A tryptophan, with its broad aromatic face, is the most distinctive residue of the site studied here. It sits on a helical surface of an RNA polymerase sigma-70 factor of the ECF subfamily, from Cyclonatronum. Sigma factors guide RNA polymerase to promoters. The binder is a 66-residue minibinder.

Target sequence: MIKGLRRGNKQAFEELFLAFFEPLCGYALGITSDRQASECAVQETFLRLWERCETITDDMNIKAWLFKSVRNRCLDLLRHSAMRDKYQQDIITDMKLEESLNTYEERYADDEALIAKVNREVQRLPDPIRETYLLHRQDGLTYSEISEVLGLPQKTIESRISKALKLLRERLDRGNLYSVKTKKISG

Starting binder sequence: SRRERRIIRFLIRIRERAIEAFEELEEHIDEGDPEEAKEAMRKIENYIDLYDFALRVLERLIKEEE

Predicted complex (target, then binder):
Amino acid sequence: MIKGLRRGNKQAFEELFLAFFEPLCGYALGITSDRQASECAVQETFLRLWERCETITDDMNIKAWLFKSVRNRCLDLLRHSAMRDKYQQDIITDMKLEESLNTYEERYADDEALIAKVNREVQRLPDPIRETYLLHRQDGLTYSEISEVLGLPQKTIESRISKALKLLRERLDRGNLYSVKTKKISG
Amino acid sequence: SRRERRIIRFLIRIRERAIEAFEELEEHIDEGDPEEAKEAMRKIENYIDLYDFALRVLERLIKEEE
Repeated sequence: MIKGLRRGNKQAFEELFLAFFEPLCGYALGITSDRQASECAVQETFLRLWERCETITDDMNIKAWLFKSVRNRCLDLLRHSAMRDKYQQDIITDMKLEESLNTYEERYADDEALIAKVNREVQRLPDPIRETYLLHRQDGLTYSEISEVLGLPQKTIESRISKALKLLRERLDRGNLYSVKTKKISG
Repeated sequence: SRRERRIIRFLIRIRERAIEAFEELEEHIDEGDPEEAKEAMRKIENYIDLYDFALRVLERLIKEEE
């Protein structure tokens, strides 16, 4: 695939576009919180790929390159916006979301409610942790690829994933325990 | 289809970038910046090629759904 791009292989470009456009939009949306800006960032990334296909090296991981390029574009867009400060602010949001989650769990029911709760807890992870977790679990990147995307050592990636799993386990277990205990005491 | 709508929006974006590159070319010509004008022309040609390519992909997807 990379060799095809270096020689202008249009079929390789098509395969990348069709396979990664939507995953990249989802990833970008997690950064920008703006659907139009996210799609624009992804479109720009593919324009850059087309322009630079002659400079791509054989050892380049194109999946990591796509995600890194989208991330850089999204951060540039936030640079001229208050959204960058909001994206990096995680402590106050976590405290508010935990309070809301405990109340919401009393309305919790079947398997669909559990899936929805898990998704909410993932969205409430601190931003650096959430991004790393989603790149791995949702977008299927290896730790080495995530290390390349984020510009961080692989040990840091491993630590963030471990922390994400610990937080998710604690929040899902604690919420269920408190909800059951509260109903028995009051009832 | 969802893929077709994605490509259509990509075509619109390519067209917008090509128009911006034409505006850059016009500006560089007026300012007498031949190296920047050459780069703007290269961008324009590249966007036209990508537009034609993306259009052929769209046409193929439409035929496959018939």

That tryptophan is the target's W50. Around it, the target's helices offer aromatic F13, F17, F21 and F46, greasy L18 and L47, and many acids: E14, E22, E39, E44 and E51. K10 and R35 add positive charge. Everything below is computed, not measured: the structures are models, and each outcome is a prediction based on how a model rates the interface. For the starting binder, the model finds no reliable placement on the target.

### F53→L

Position 53 lies in the binder's second helix. The parent sequence is the starting binder. What happens when its phenylalanine becomes leucine, trading an aromatic ring for a smaller nonpolar side chain?

Prediction: F53→L is neutral, so the parent sequence stays as it is. F53 has no dependable contacts to compare, because the parent is not reliably placed. In the variant, L53 rests against the target's K10, F13, E14 and W50. Both side chains are nonpolar, which may be why the exchange costs little.

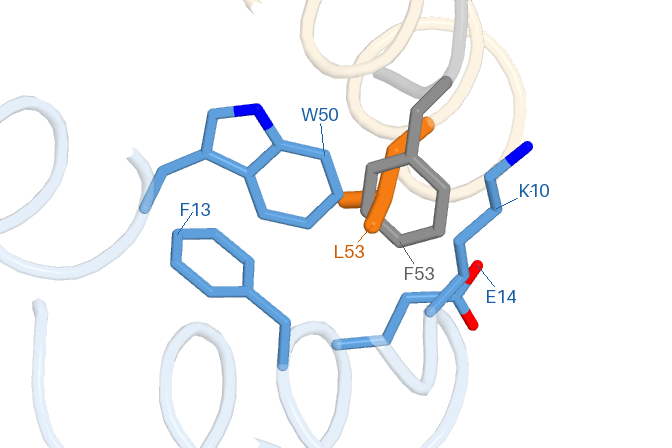
Close-up of F53→L, with the old side chain gray, the new one orange and the target's K10, F13, E14 and W50 blue. In every panel, a dashed line is a polar contact in that particular model; the discussion ignores those that don't recur across predictions.

### R60→K

Position 60 is near the end of the second helix. Does it matter which positively charged residue stands there, arginine or lysine?

Prediction: R60→K is also neutral, and the parent sequence is kept. Neither version is placed reliably, so the contacts can't explain the result. The replacement does preserve the positive charge.

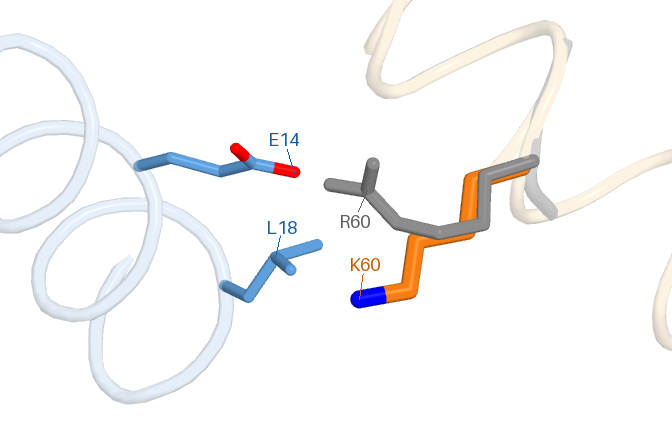
Close-up of R60→K, the old binder laid onto the new pose, with the target's E14 and L18.

### R13→Y and E27→R

Two replacements in the first helix arrive together. At 13, a charged chain becomes an aromatic one; at 27, a negative charge becomes positive. Do they help or hurt?

Prediction: R13→Y with E27→R is predicted to be beneficial, and both are carried forward. R13 had no reliable placement, whereas Y13 packs against the target's Q43, E44 and L47. R27 makes no lasting contact with the target. The tyrosine ring plausibly offers L47 a better surface, but this pair doesn't separate the two effects.

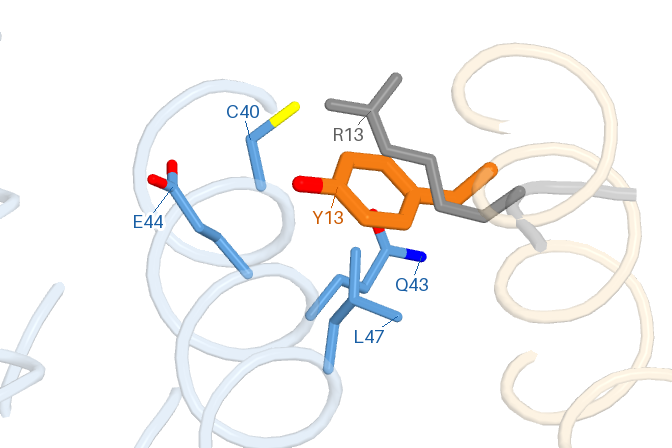
Close-up of R13→Y, with the target's C40, Q43, E44 and L47.

### N46→I, D49→Y and L61→V

All three positions are in the second helix. Two polar residues become larger, less polar ones, and a leucine is trimmed to valine. Can the parent sequence absorb this?

Prediction: N46→I, D49→Y and L61→V together are strongly deleterious, and none is kept. In the parent, the backbone of N46 hydrogen-bonds to the target's W50, D49 touches W50 only lightly, and L61 has no lasting contact. The variant loses its reliable placement altogether. The contacts don't show which replacement is responsible, especially as the bond from N46 comes from its backbone.

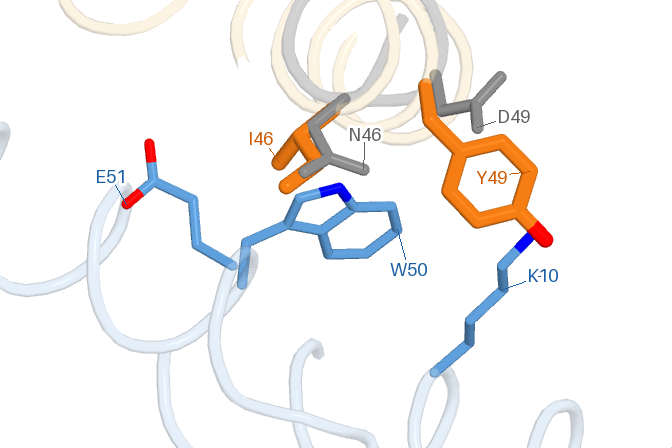
Close-up of N46→I and D49→Y, the variant laid onto the earlier design's pose, with the target's K10, W50 and E51.

### Y13→N

Here the parent's tyrosine at 13 is changed alone. Would a small polar asparagine serve as well?

Prediction: Y13→N is expected to hurt badly, and the tyrosine stays. Y13 packs against the target's Q43, E44 and L47; with N13 the model no longer settles on a placement. As the only change, it ties the loss to this position. Asparagine lacks the ring and much of the bulk, a likely reason.

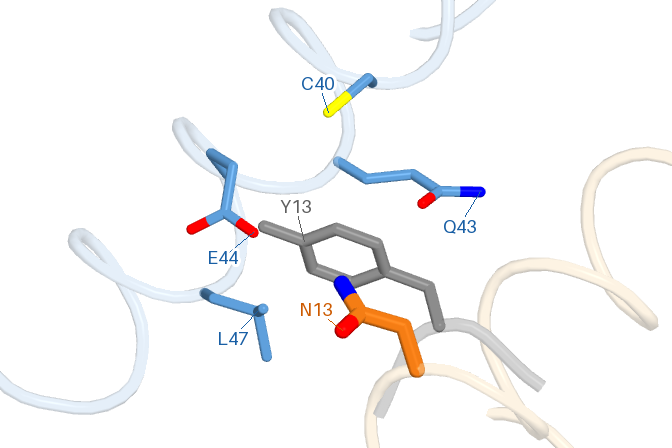
Close-up of Y13→N, with the target's C40, Q43, E44 and L47.

### R6→E, Y13→R, F53→S and R60→W

Four positions change at once, two in each helix. Charge flips at 6, appears at 13 and vanishes at 60, while 53 becomes small and polar. What should we expect?

Prediction: R6→E, Y13→R, F53→S and R60→W together make the modelled interface deteriorate sharply, and the parent sequence is unchanged. In it, R6 packs on the target's F21 and E22 and forms salt bridges with E22 and E39. Y13 covers Q43, E44 and L47; F53 meets K10, F13, E14 and W50; and R60 forms a salt bridge with E14. None of these contacts can be relied on in the variant. A negative charge at 6 would probably be repelled by E22 and E39, but the four effects can't be told apart.

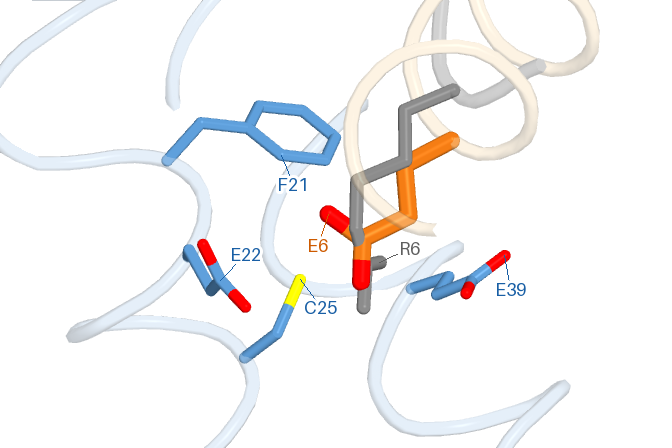
Close-up of R6→E, with the target's F21, E22, C25 and E39.

### F10→N and R60→K

Position 10 is in the first helix. Its phenylalanine becomes asparagine while arginine 60 becomes lysine. Does the parent sequence tolerate the pair?

Prediction: F10→N with R60→K is strongly deleterious, and neither is kept. F10 packs on the target's F17 and Q43, and R60 forms a salt bridge with E14; the variant has no reliable placement. Lysine keeps the charge at 60, so losing the nonpolar ring at 10 is the likelier problem, though the pair doesn't prove it.

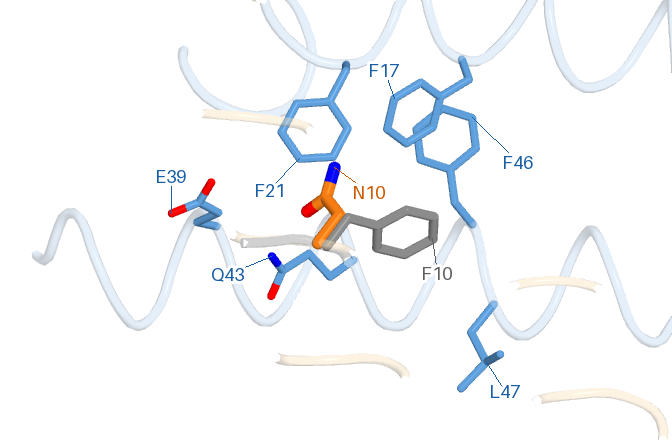
Close-up of F10→N, the variant laid onto the earlier design's pose, with the target's F17, F21, E39, Q43, F46 and L47.

### R6→L

Now position 6 changes alone, from a long charged chain to a nonpolar one. Is the charge worth more than the grease?

Prediction: R6→L is expected to help, and it is carried forward. R6 packs on the target's F21 and E22 and has salt bridges with E22 and E39. L6 keeps the packing but gives up the salt bridges. A nonpolar side chain may suit F21 better, although the contacts alone don't show why this outweighs the lost charge pairs.

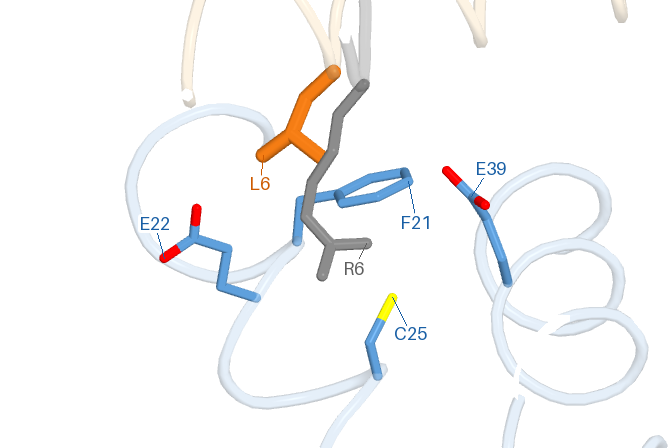
Close-up of R6→L, with the target's F21, E22, C25 and E39.

### I14→V, A21→K, E36→R and V57→I

Two replacements fall in each helix: two exchanges between valine and isoleucine, and two that add positive charge. What is their combined effect?

Prediction: I14→V, A21→K, E36→R and V57→I together are beneficial, and all four join the parent sequence. Positions 14, 21 and 36 have no lasting target contact before or after, and 57 packs on the target's E14 either way. The unchanged Y47 of the binder gains packing on the target's E51. These contacts explain little of the gain, and no single replacement can claim it.

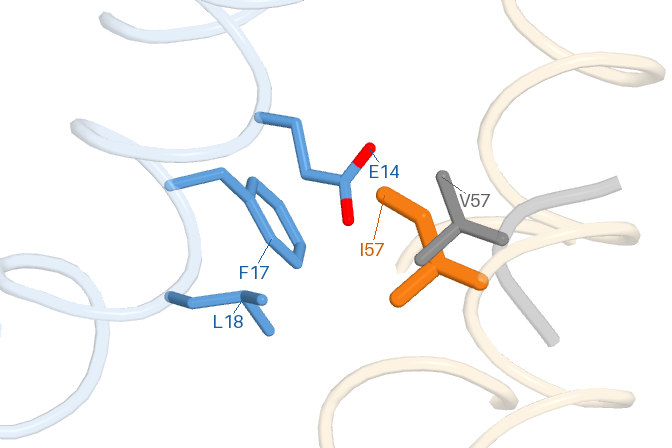
Close-up of V57→I, with the target's E14, F17 and L18.

### F10→M and N46→V

Methionine is nonpolar and flexible but has no ring; valine can't hydrogen-bond through its side chain. Can they replace phenylalanine 10 and asparagine 46?

Prediction: F10→M with N46→V is deleterious, though less severely than the variants that lose their placement, and the parent sequence stands. F10 packs on the target's F17, F21, Q43 and F46, while M10 keeps only F17 and Q43. N46 hydrogen-bonds to W50 through both backbone and side chain; V46 packs on E51 instead. Lost aromatic surface and lost polar contact could each contribute.

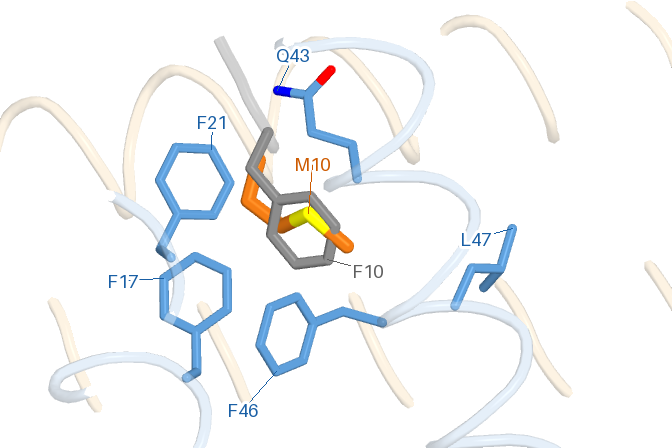
Close-up of F10→M, with the target's F17, F21, Q43, F46 and L47.

### I7→H, F53→L and R60→W

F53→L returns, now in a different parent sequence and alongside changes at 7, in the first helix, and 60. Does the company matter?

Prediction: I7→H, F53→L and R60→W together are strongly deleterious, and none is kept. I7 packs on the target's F17, F53 on K10, F13, E14 and W50, and R60 forms a salt bridge with E14. The variant has no dependable placement. Tryptophan can't supply the positive charge that pairs with E14, a possible factor, but the blame remains shared.

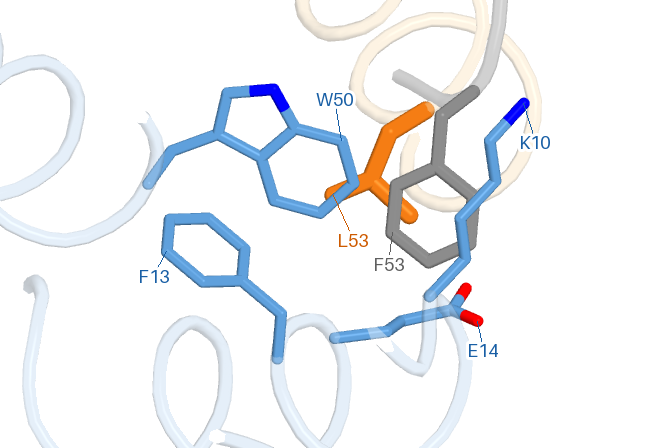
Close-up of F53→L, with the target's K10, F13, E14 and W50.

### F10→R

Position 10 changes alone, from an aromatic ring to a long charged chain. Can arginine take over?

Prediction: F10→R is strongly deleterious, and phenylalanine stays. F10 packs on the target's F17, F21, Q43 and F46, and the variant loses its reliable placement. Because nothing else changes, the loss traces to this position. A charged chain is probably a poor partner for three phenylalanines.

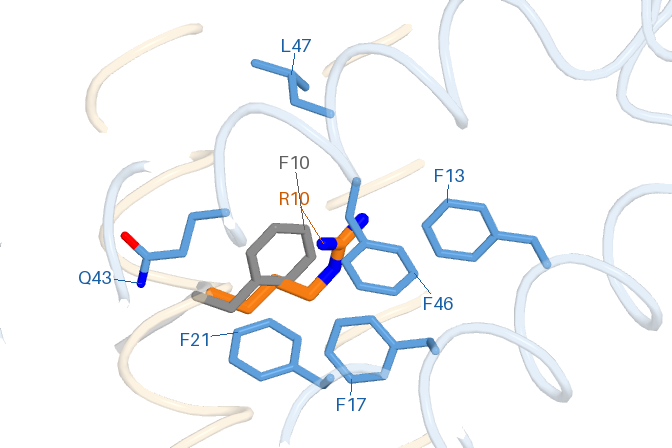
Close-up of F10→R, the variant laid onto the earlier design's pose, with the target's F13, F17, F21, Q43, F46 and L47.

### Y13→R, F53→Y and I57→V

Arginine comes back at 13, position 53 gains a hydroxyl on its ring, and 57 is trimmed slightly. Does the modelled interface hold?

Prediction: Y13→R, F53→Y and I57→V together make it deteriorate greatly, and the parent sequence is kept. Y13 packs on the target's Q43, E44 and L47, F53 on K10, F13, E14 and W50, and I57 on E14. No reliable placement survives. Replacing the ring at 13 is a likely contributor, since Y13→N alone is also harmful, but the other two can't be cleared.

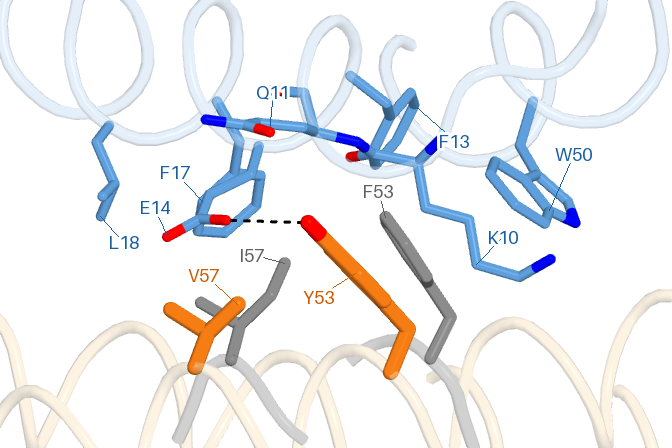
Close-up of F53→Y and I57→V, with the target's K10, Q11, F13, E14, F17, L18 and W50.

### D49→E

Aspartate and glutamate share a charge and differ in length. Does that difference register at position 49?

Prediction: D49→E is neutral, and aspartate remains. D49 only grazes the target's I2 and W50, and E49 only grazes W50. With the charge unchanged and so little contact at stake, a small effect is unsurprising.

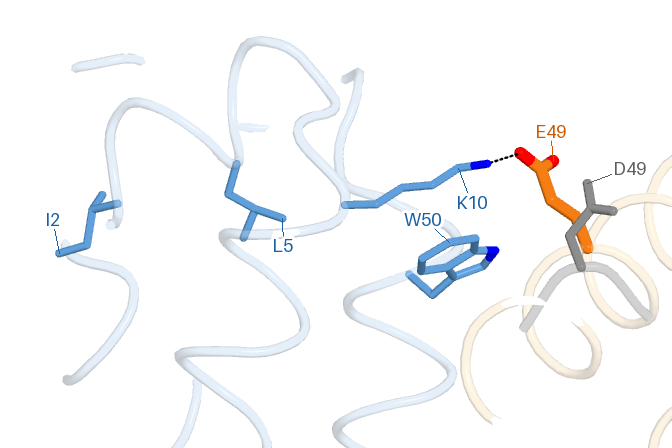
Close-up of D49→E, with the target's I2, L5, K10 and W50.

### I7→T, F53→L and A54→I

One nonpolar residue becomes partly polar, another loses its ring, and an alanine grows into isoleucine. How do the three balance?

Prediction: I7→T, F53→L and A54→I together are beneficial, and all are carried forward. T7 still packs on the target's F17. L53 keeps K10, F13 and W50 but gives up E14, while I54 newly reaches F17. Elsewhere, the binder's L6 gains C25 and E39, but R9 loses packing on E39, L50 loses L47, and R2 comes near the like-charged R35. Extra nonpolar surface at 54 may help, though the credit belongs to the set.

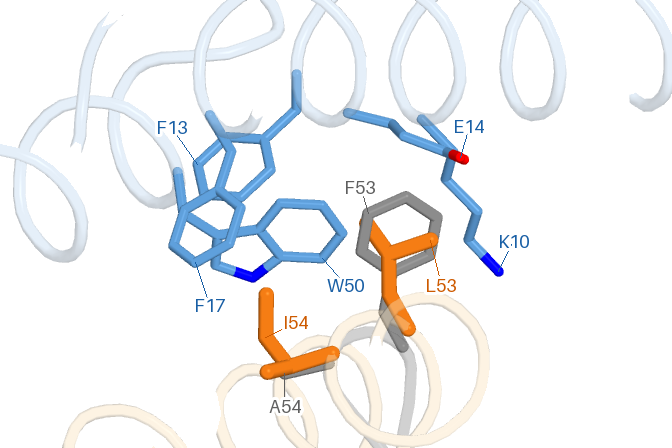
Close-up of F53→L and A54→I, with the target's K10, F13, E14, F17 and W50.

### L6→Q, R17→M, L53→N and I57→V

Two leucines become polar amides, an arginine becomes nonpolar, and isoleucine 57 shrinks. Do new polar groups pay their way?

Prediction: L6→Q, R17→M, L53→N and I57→V together are deleterious, and the parent sequence is retained. L6 packs on the target's F21, E22, C25 and E39; Q6 keeps only F21. M17 holds L47 as R17 does. N53 hydrogen-bonds to E14 and the backbone of K10 but loses F13. V57 keeps E14 and F17 and adds L18. The binder's R56 and R60 gain salt bridges with E14 and E15, while its R2 loses packing on E22 and F10 loses F21. Reduced nonpolar contact may outweigh the polar gains, but the four aren't separated.

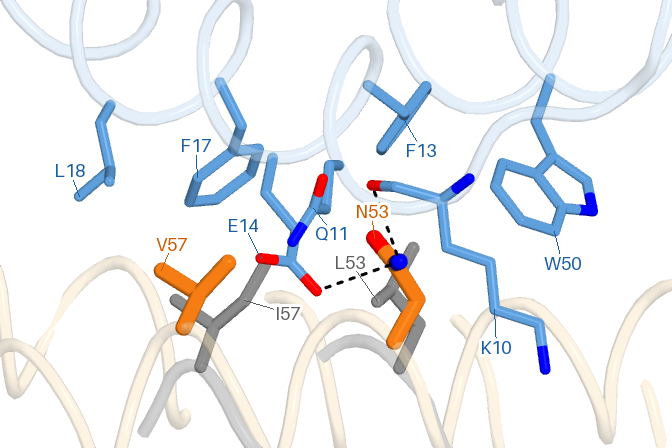
Close-up of L53→N and I57→V, with the target's K10, Q11, F13, E14, F17, L18 and W50.

### The best design

The best design overall is the variant that adds I7→T, F53→L and A54→I. It is predicted to be far better than the starting binder, with a confidently modelled interface.

Final binder sequence: SRRERLTIRFLIYVRERAIEKFEELERHIDEGDPERAKEAMRKIENYIDLYDLILRILERLIKEEE

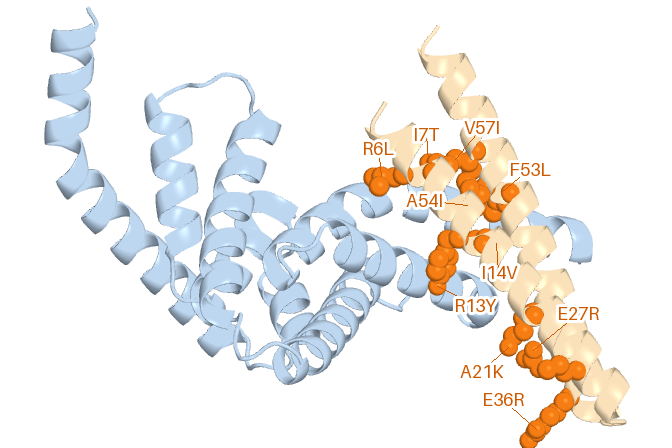
The whole final complex, with the target pale blue, the binder pale orange and the side chains that differ from the start as orange spheres.

### What this target wants from a binder

The predictions favor a nonpolar, partly aromatic core with charge at its edges. The clearest demands are at 10 and 13. Phenylalanine at 10 meets the target's F17, F21, Q43 and F46, and arginine alone there is strongly harmful. Tyrosine at 13 covers Q43, E44 and L47, and asparagine alone there is just as unwelcome. At 6, leucine is preferred to arginine in a direct comparison; glutamate and glutamine appear only in losing combinations.

In the second helix, a large nonpolar residue at 53 faces K10, F13 and W50. Leucine and phenylalanine both appear in good designs, while serine, asparagine and tyrosine appear only in losing sets. Isoleucines at 54 and 57 reach F17, with 57 also touching E14, but their separate value is untested. N46 hydrogen-bonds to W50, and both variants replacing it do worse, always with other changes.

At the edges, positive charge suits the acids: R60 pairs with E14, R9 with E39 and R2 with E22, although R2 also sits near R35. The predictions advise against putting charge or small polar groups where the target's phenylalanines need cover, and they urge caution about losing the positive charge at 60, a change seen only in losing combinations.